The target is a bacterial transcriptional regulator of the PadR family, a group of DNA-binding proteins.

Target sequence: MGISMSGSLDLLQGTLDLLVLKGLSWGPMHGYAVATLIRERSGEEFLVEEGALYPALHRLERRGWVESEWGLSENNRKAKFYRLTGKGRSQLRSEVSLWERYVSAVGKVLHPAER

The starting design was a helical minibinder of 78 residues: MSEEEALEILEEYKELLNEAKKEAKKRRELIEAAKEQGLLSEEEADDKREEGFGMYEEVADAIFEQYEERMEELEEEQ

Co-folded model of the target and the binder:
Amino acid sequence: MGISMSGSLDLLQGTLDLLVLKGLSWGPMHGYAVATLIRERSGEEFLVEEGALYPALHRLERRGWVESEWGLSENNRKAKFYRLTGKGRSQLRSEVSLWERYVSAVGKVLHPAER
Amino acid sequence: MSEEEALEILEEYKELLNEAKKEAKKRRELIEAAKEQGLLSEEEADDKREEGFGMYEEVADAIFEQYEERMEELEEEQ
Repeated sequence: MGISMSGSLDLLQGTLDLLVLKGLSWGPMHGYAVATLIRERSGEEFLVEEGALYPALHRLERRGWVESEWGLSENNRKAKFYRLTGKGRSQLRSEVSLWERYVSAVGKVLHPAER
Repeated sequence: MSEEEALEILEEYKELLNEAKKEAKKRRELIEAAKEQGLLSEEEADDKREEGFGMYEEVADAIFEQYEERMEELEEEQ
């Protein structure tokens, strides 16, 4: 259902892929940087572990929305660097639109019309 | 390609991934414990977290590549 660590919120199914695409829209980065960005931008609410993140990145790569290459991190460690493709940017726009509709719909159910 | 053979290969690689995930979790727990005990600074802990993430990533990538290669070979036997 969701991706979780102790003390963090579970991500709704499919939400992780959206967050990964958004993170990579700011520039190429290695996997740990993506996880860190999601954690920091969510105000520490989403702690994404490697066991959930790498399958998401792999899935996005197989769909052609993300591409990767091996390189060296700032610390001279072998790291896989990811970047958003043109198809990935288009997909991100679509996913944001769908998410906004989802949030709006949920809000209507949670907040009865009398309020 | 036999569905039974494909399922056996999938389960084999899922088990390998599960073991890699358990090892990654243990590494994270050790890093956080060391930080809380004062054996690592925040900067040192973050460096170790990045290293551990990369170790899992490298192993997982190899597992997925082997799985995909095995599945392609089975499809070619069709």

The site on the target took in a helical stretch bearing G31, Y32 and A35, with H30 just before it, and another running from E50 to H58, preceded by the loop residues V48 and E49. It also included the strands and connecting loop from S73 to Y82. The binder lay against this surface mainly through its second helix, while K21, A24 and R28 of its first helix reached the target's E49 to G51.

Every structure and binding effect described here was computed, and none was measured. Each step mutated the best design so far, called the template, and was compared with it.

## Step 1: position 64

Mutating F to D at position 64 improved predicted binding. In the binder's second helix, F64 had rested against the target's Y54 and H58, whereas the aspartate only grazed H58. Elsewhere, the binder's F53 gained contacts with the target's E49 and Y54, including a backbone hydrogen bond to the latter, and lost its contact with G31. The new side chain did too little to explain the gain directly, though removing a bulky ring may have let the helix settle differently. This variant became the template.

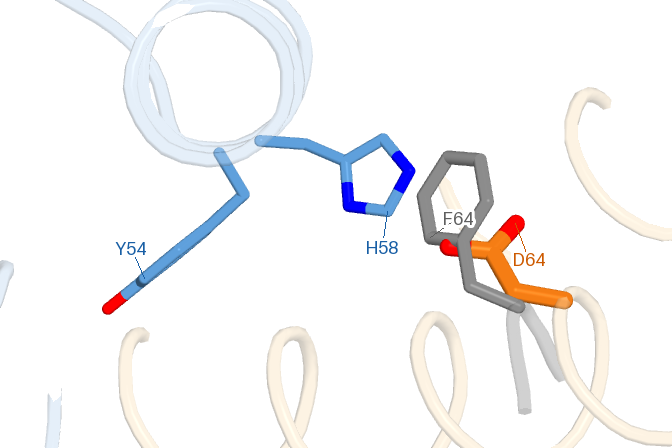
F to D at position 64 beside the target's Y54 and H58, with the old side chain in gray, the new one in orange and target residues in blue. Dashes in these pictures mark polar contacts in a single prediction; the text goes by what most predictions agree on, which may be fewer bonds.

## Step 2: positions 54 and 57

The pair G to I at position 54 and E to F at position 57 gave a predicted gain. The binder's G54, with no side chain, had hardly reached the target, but isoleucine lay against the target's R77 and A79. One turn along the helix, E57 had touched the target's Y54 and Y82 and formed a hydrogen bond with Y82. Phenylalanine gave up that bond, kept both tyrosines as neighbors and extended to the target's G31, L53 and L57.

A largely nonpolar patch like this plausibly suits an aromatic ring better than a carboxylate, which is costly to take out of water. Both mutations added nonpolar contact, so the credit could not be divided. Both were carried forward, alongside D64, in the new template.

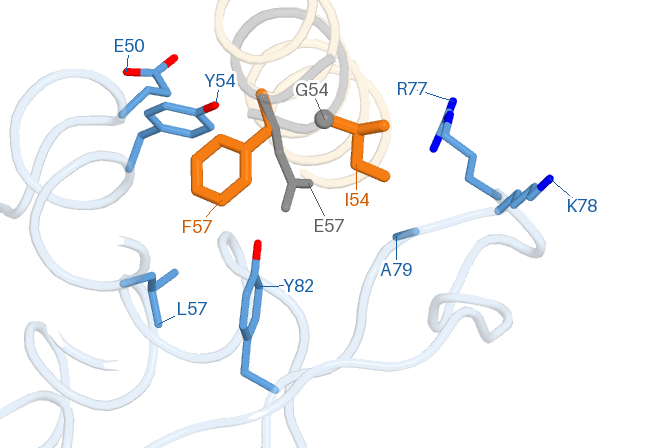
G to I at position 54 and E to F at position 57, with the target's Y54, L57, R77, A79 and Y82.

## Step 3: position 57

With F changed to I at position 57, predicted binding was reduced. Isoleucine kept contact with the target's Y54 but no longer reached G31, L53, L57 or Y82. The binder's K21 and Y56 also lost contacts, with the target's G51 and Y54 respectively. Nonpolar character alone was evidently not enough, and the patch seemed to need the reach and flat face of the ring. The template kept F57.

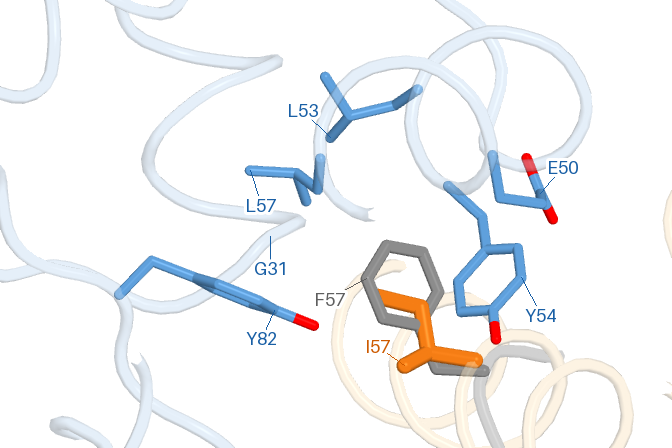
F to I at position 57, among the target's G31, L53, Y54, L57 and Y82.

## Step 4: positions 61 and 64

A variant with D to N at position 61 and D to V at position 64 underperformed in silico. In the template, both aspartates made hydrogen bonds to the target's Y54, a bond D64 had acquired since its introduction. N61 retained one such bond but lost the one involving backbone. V64, whose side chain cannot form hydrogen bonds, left Y54 and leaned on the target's H58. Thinner polar contact around Y54 may account for the loss, but neither mutation was tested alone, and neither was kept.

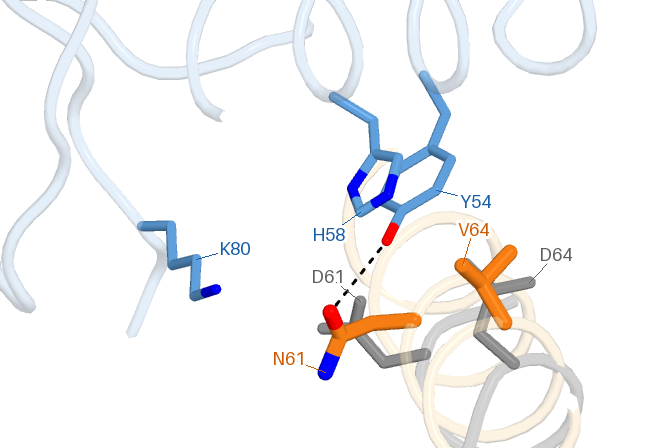
D to N at position 61 and D to V at position 64, near the target's Y54, H58 and K80.

## Step 5: positions 50 and 53

Combining E to F at position 50 with F to H at position 53 caused a large predicted loss. The variant could not be placed on the target with confidence, so only the old contacts can be described. The binder's E50 had lain against the target's H30, Y32 and N75, with hydrogen bonds to S73 and N75 and a salt bridge to R77. The binder's F53 had sat among the target's G31, Y32, A35, E49, E50 and L53. The pair put a nonpolar ring in a polar site and a more polar ring in a closely packed one, and either could have done the damage. The template stayed as it was.

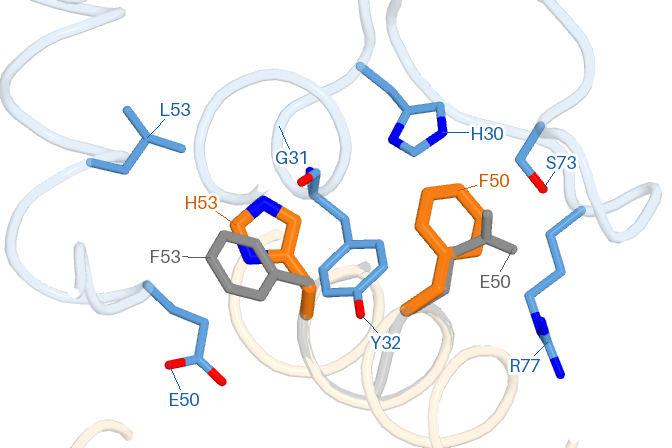
E to F at position 50 and F to H at position 53, overlaid on the template's pose with the target's H30, Y32, L53, S73 and R77.

## Step 6: positions 21 and 51

Changing K to M at position 21 and E to S at position 51 made a far poorer predicted binder. In the first helix, methionine kept the lysine's contact with the target's G51 and added P55. The short serine lost the contact that the binder's E51 had made with the target's R77, and the binder's E50 parted from the target's N75. Removing an acid beside an arginine may have mattered, but these modest changes did not fully explain so large an effect. The pair was dropped.

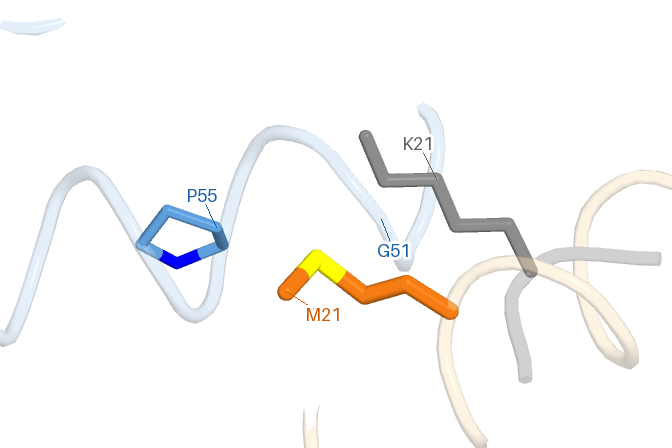
K to M at position 21, with the target's G51 and P55.

## Step 7: position 50

On its own, E to R at position 50 sharply reduced predicted binding. Arginine still touched the target's Y32 and found a salt bridge with E74, but the glutamate's bonds to S73, N75 and R77 were gone. The binder's D47 and E51 also lost hold of the target's R77. A long, positive side chain probably disrupted the acidic cluster around that arginine, and one new salt bridge did not compensate. The template retained E50.

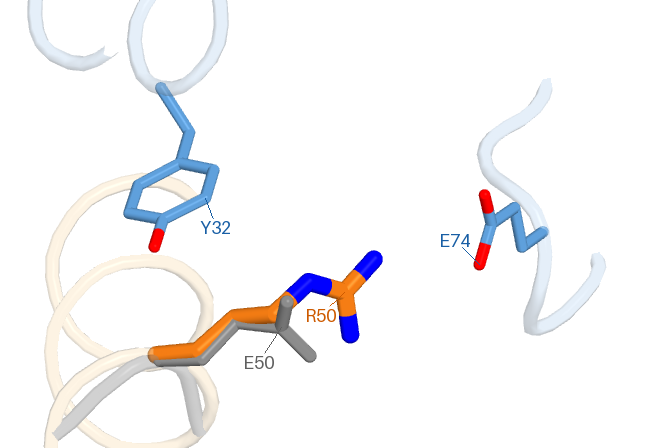
E to R at position 50 with the target's Y32 and E74, the old binder overlaid on the new pose.

## Step 8: positions 50 and 53

For E to K at position 50 together with F to V at position 53, the predicted effect was strongly negative. Lysine made no lasting contact with the target, and valine reached only the target's Y32 and E50. The binder shifted, bringing its I54 and F57 onto the target's Y32 while its D46 lost that residue. The result agreed with the earlier charge reversal at position 50, although the smaller side chain at 53 could have contributed as well. Neither mutation was carried forward.

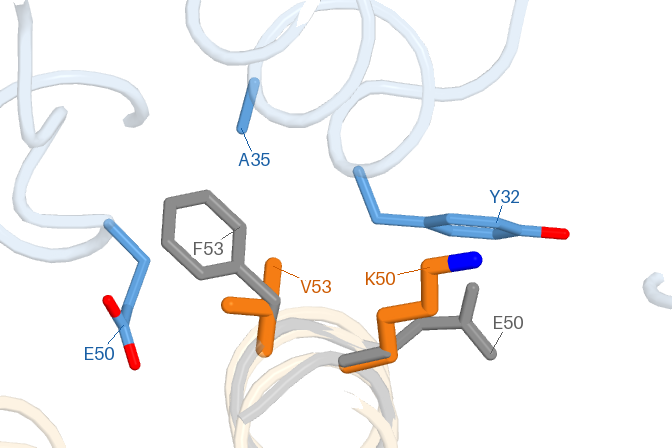
E to K at position 50 and F to V at position 53 with the target's Y32, A35 and E50, the old binder overlaid on the new pose.

## Step 9: positions 50 and 57

Predicted binding fell steeply with E to D at position 50 and F to Y at position 57. No reliable placement emerged, even though both mutations look conservative. Aspartate keeps the charge but is one carbon shorter, and may not have reached the target's S73 and N75. Tyrosine adds a hydroxyl that might have crowded the nonpolar patch by the target's L53 and L57. Both explanations remained conjecture, and the template was left unaltered.

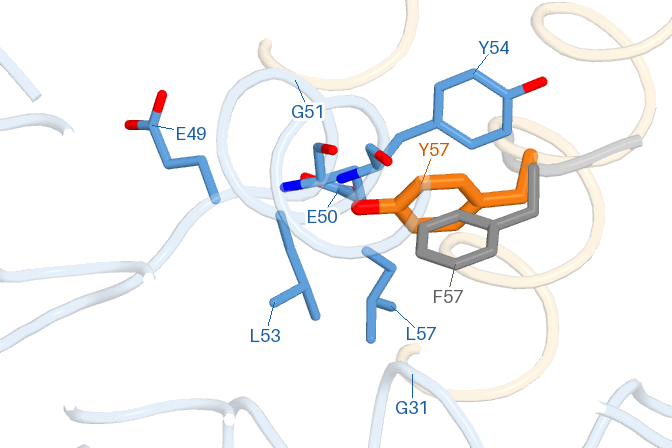
F to Y at position 57, overlaid on the template's pose with the target's G31, L53, Y54 and L57.

## Step 10: positions 46 and 50

With D to E at position 46 and E to Q at position 50, predicted binding was essentially unchanged. The binder's E46 packed and hydrogen-bonded against the target's Y32 as D46 had. Q50 lost the links to the target's N75 and R77, but stayed on H30 and Y32, kept the hydrogen bond to S73 and added one to E74. Glutamine matches glutamate in length, which suggested that shape and hydrogen bonding mattered more here than negative charge. With no gain, the variant was not adopted.

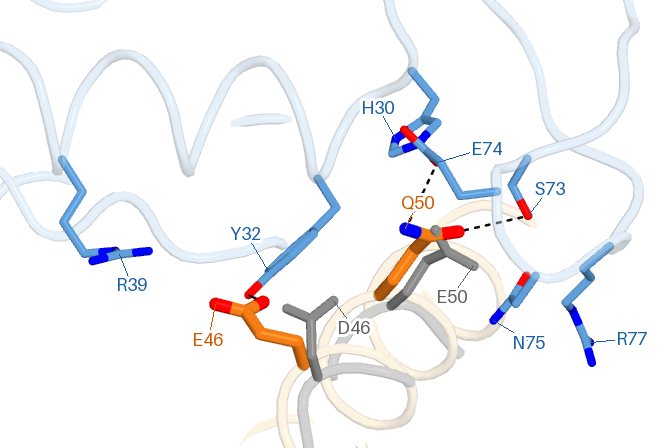
D to E at position 46 and E to Q at position 50, with the target's H30, Y32, S73, E74, N75 and R77.

## Step 11: position 60

Replacing A with M at position 60 had a neutral predicted effect. Methionine lay on the target's Y54 as alanine had, and a backbone hydrogen bond to it appeared. Meanwhile the binder's Y56 and D64 stopped packing against that tyrosine, so the larger side chain seemed to trade one contact for others. A60 stayed in the template.

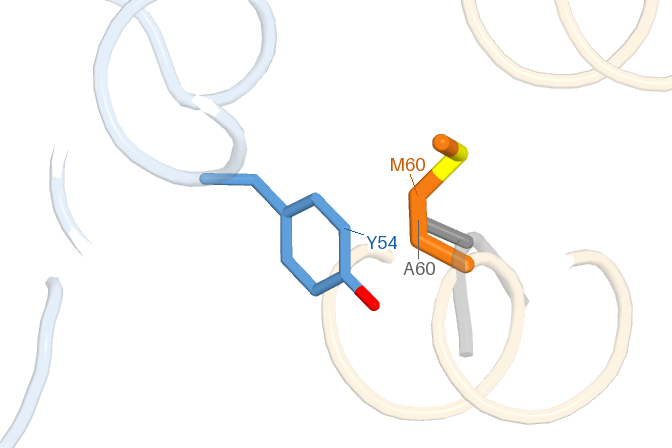
A to M at position 60, next to the target's Y54.

## Step 12: position 46

Taken alone, D to E at position 46 left predicted binding about the same. Both acids touched the target's Y32 and formed a hydrogen bond with it, so the extra carbon was accommodated. This also made it unlikely that E46 had masked a cost of glutamine at position 50 in step 10. The template kept D46.

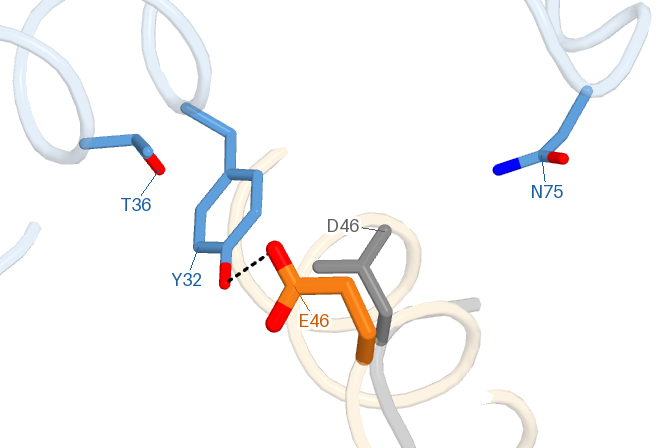
D to E at position 46, with the target's Y32, T36 and N75.

## Step 13: position 49

The mutation R to Q at position 49 brought neither a predicted gain nor a loss. Glutamine rested on the target's Y32 just as arginine had. The contact there probably came from the body of the side chain and did not need a positive charge. The mutation was not kept.

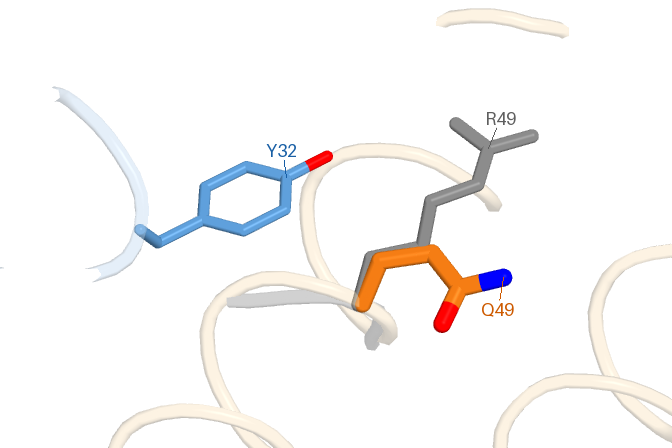
R to Q at position 49, beside the target's Y32.

## Step 14: position 24

A variant with A to M at position 24 matched the template in silico. From the first helix, alanine had only brushed the target's E50, and methionine made fuller contact with it. The binder's R28 lost its own packing against that glutamate, so the changes may have cancelled. The template retained A24.

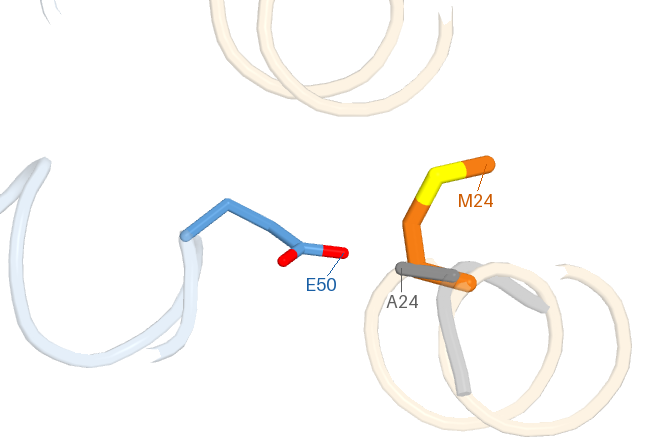
A to M at position 24, facing the target's E50.

## Step 15: position 53

Mutating F to P at position 53 produced a large predicted loss. The binder no longer took up a dependable position on the target. Proline removed the ring that had spanned the target's G31, Y32, A35 and L53, and, lacking a backbone NH, it may also have distorted the binder's second helix. This mutation could not separate the two effects, and F53 stayed.

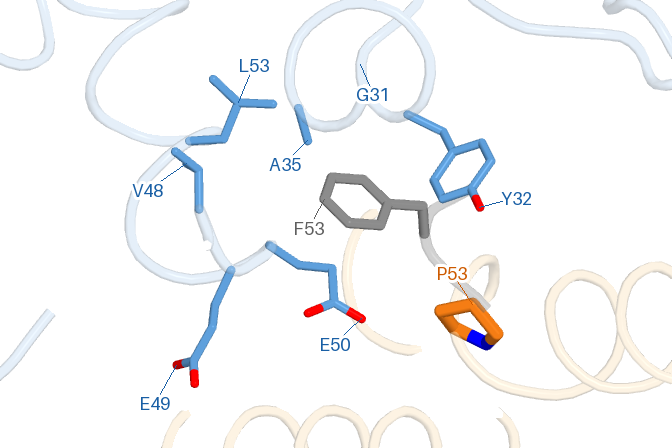
F to P at position 53, overlaid on the template's pose with the target's G31, Y32, A35, E49, E50 and L53.

## Step 16: position 53

Exchanging F for M at position 53 yielded a much poorer predicted binder. Methionine kept contact with the target's Y32, A35, E49 and E50 but lost G31 and L53. The binder shifted, breaking the hydrogen bond from its D46 to the target's Y32 and the salt bridge from its D47 to R77. Because methionine is nonpolar and sits well in helices, the result pointed to a need for the phenyl ring itself, which probably filled the pocket and fixed the pose. The template was not changed.

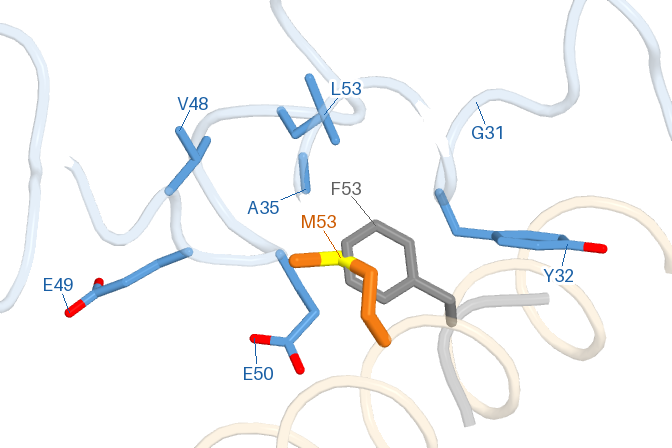
F to M at position 53, among the target's G31, Y32, A35, E49, E50 and L53.

## Step 17: positions 21 and 50

The combination of K to H at position 21 and E to F at position 50 underperformed by a wide margin in silico. Histidine scarcely reached the target's G51, which lysine had touched. Phenylalanine lay against the target's H30, Y32, S73 and R77 but made none of the glutamate's polar bonds, and the binder's D47 lost its salt bridge to R77. Covering this polar site without bonding to it was a plausible cause, though a share for H21 could not be excluded. Both mutations were discarded.

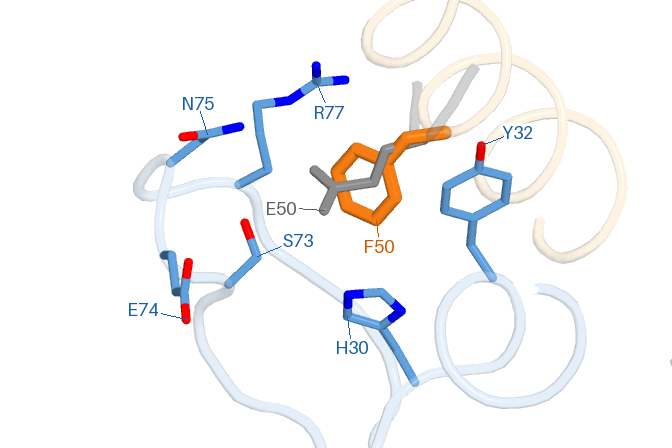
E to F at position 50, with the target's H30, Y32, S73, N75 and R77.

## Step 18: positions 24 and 52

Introducing A to Y at position 24 and G to R at position 52 greatly reduced predicted binding. Tyrosine packed against the target's E50 and formed a hydrogen bond with it, while arginine, replacing a glycine that had grazed the same residue, found no stable partner. The binder's R28 lost its salt bridge to the target's E49 and its packing on E49 and E50. The two bulky side chains may have crowded R28 out of place, but their separate effects were unknown. The template stood.

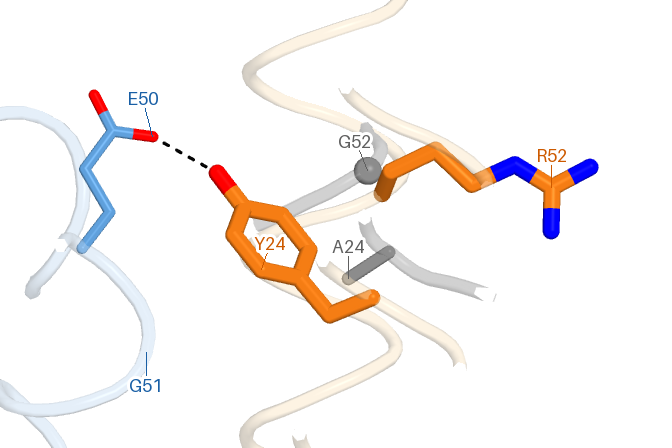
A to Y at position 24 and G to R at position 52, with the target's E50 and G51.

## The best design

The best design was the template from step 2, carrying G to I at position 54, E to F at position 57 and F to D at position 64. It was a far better predicted binder than the starting design, and its interface was modelled with confidence.

Final sequence: MSEEEALEILEEYKELLNEAKKEAKKRRELIEAAKEQGLLSEEEADDKREEGFIMYFEVADAIDEQYEERMEELEEEQ

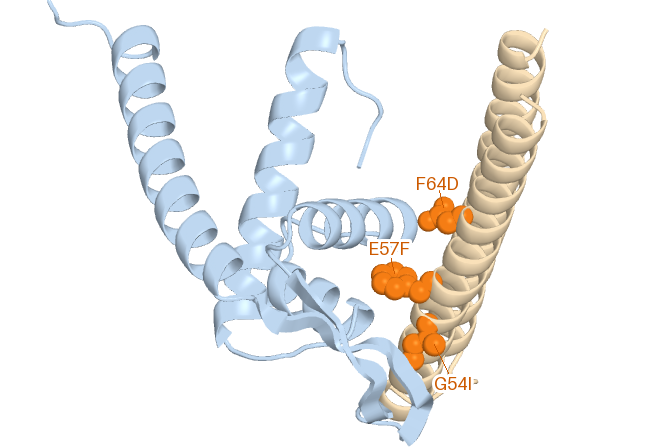
The whole final complex, with the target in pale blue, the binder in pale orange and the side chains that differ from the start as orange spheres.

## What the target wants

The predictions favored a helix presenting two phenylalanines a turn apart: F53 in the pocket by the target's G31, Y32, A35 and L53, and F57 against the target's L53, Y54, L57 and Y82. Methionine or proline at 53 and isoleucine at 57 were each disfavored on their own. Isoleucine at binder position 54, over the target's R77 and A79, belonged to the best design but was never tested alone.

Around this core, the predictions favored polar side chains of the right reach. Binder position 50 suited glutamate or glutamine, hydrogen-bonded to the target's S73, and every variant with a basic, aromatic or shorter residue there fared far worse, though only arginine was tested singly. The best design also held the binder's D47 and E51 beside the target's R77, its D61 and D64 on the target's Y54, and its R28 against the target's E49 and E50. Binder positions 24, 46, 49 and 60 each tolerated a substitution without predicted benefit. The changes to avoid, on these predictions, were losing either central ring, placing positive charge at position 50, and adding bulk at positions 24 and 52 together.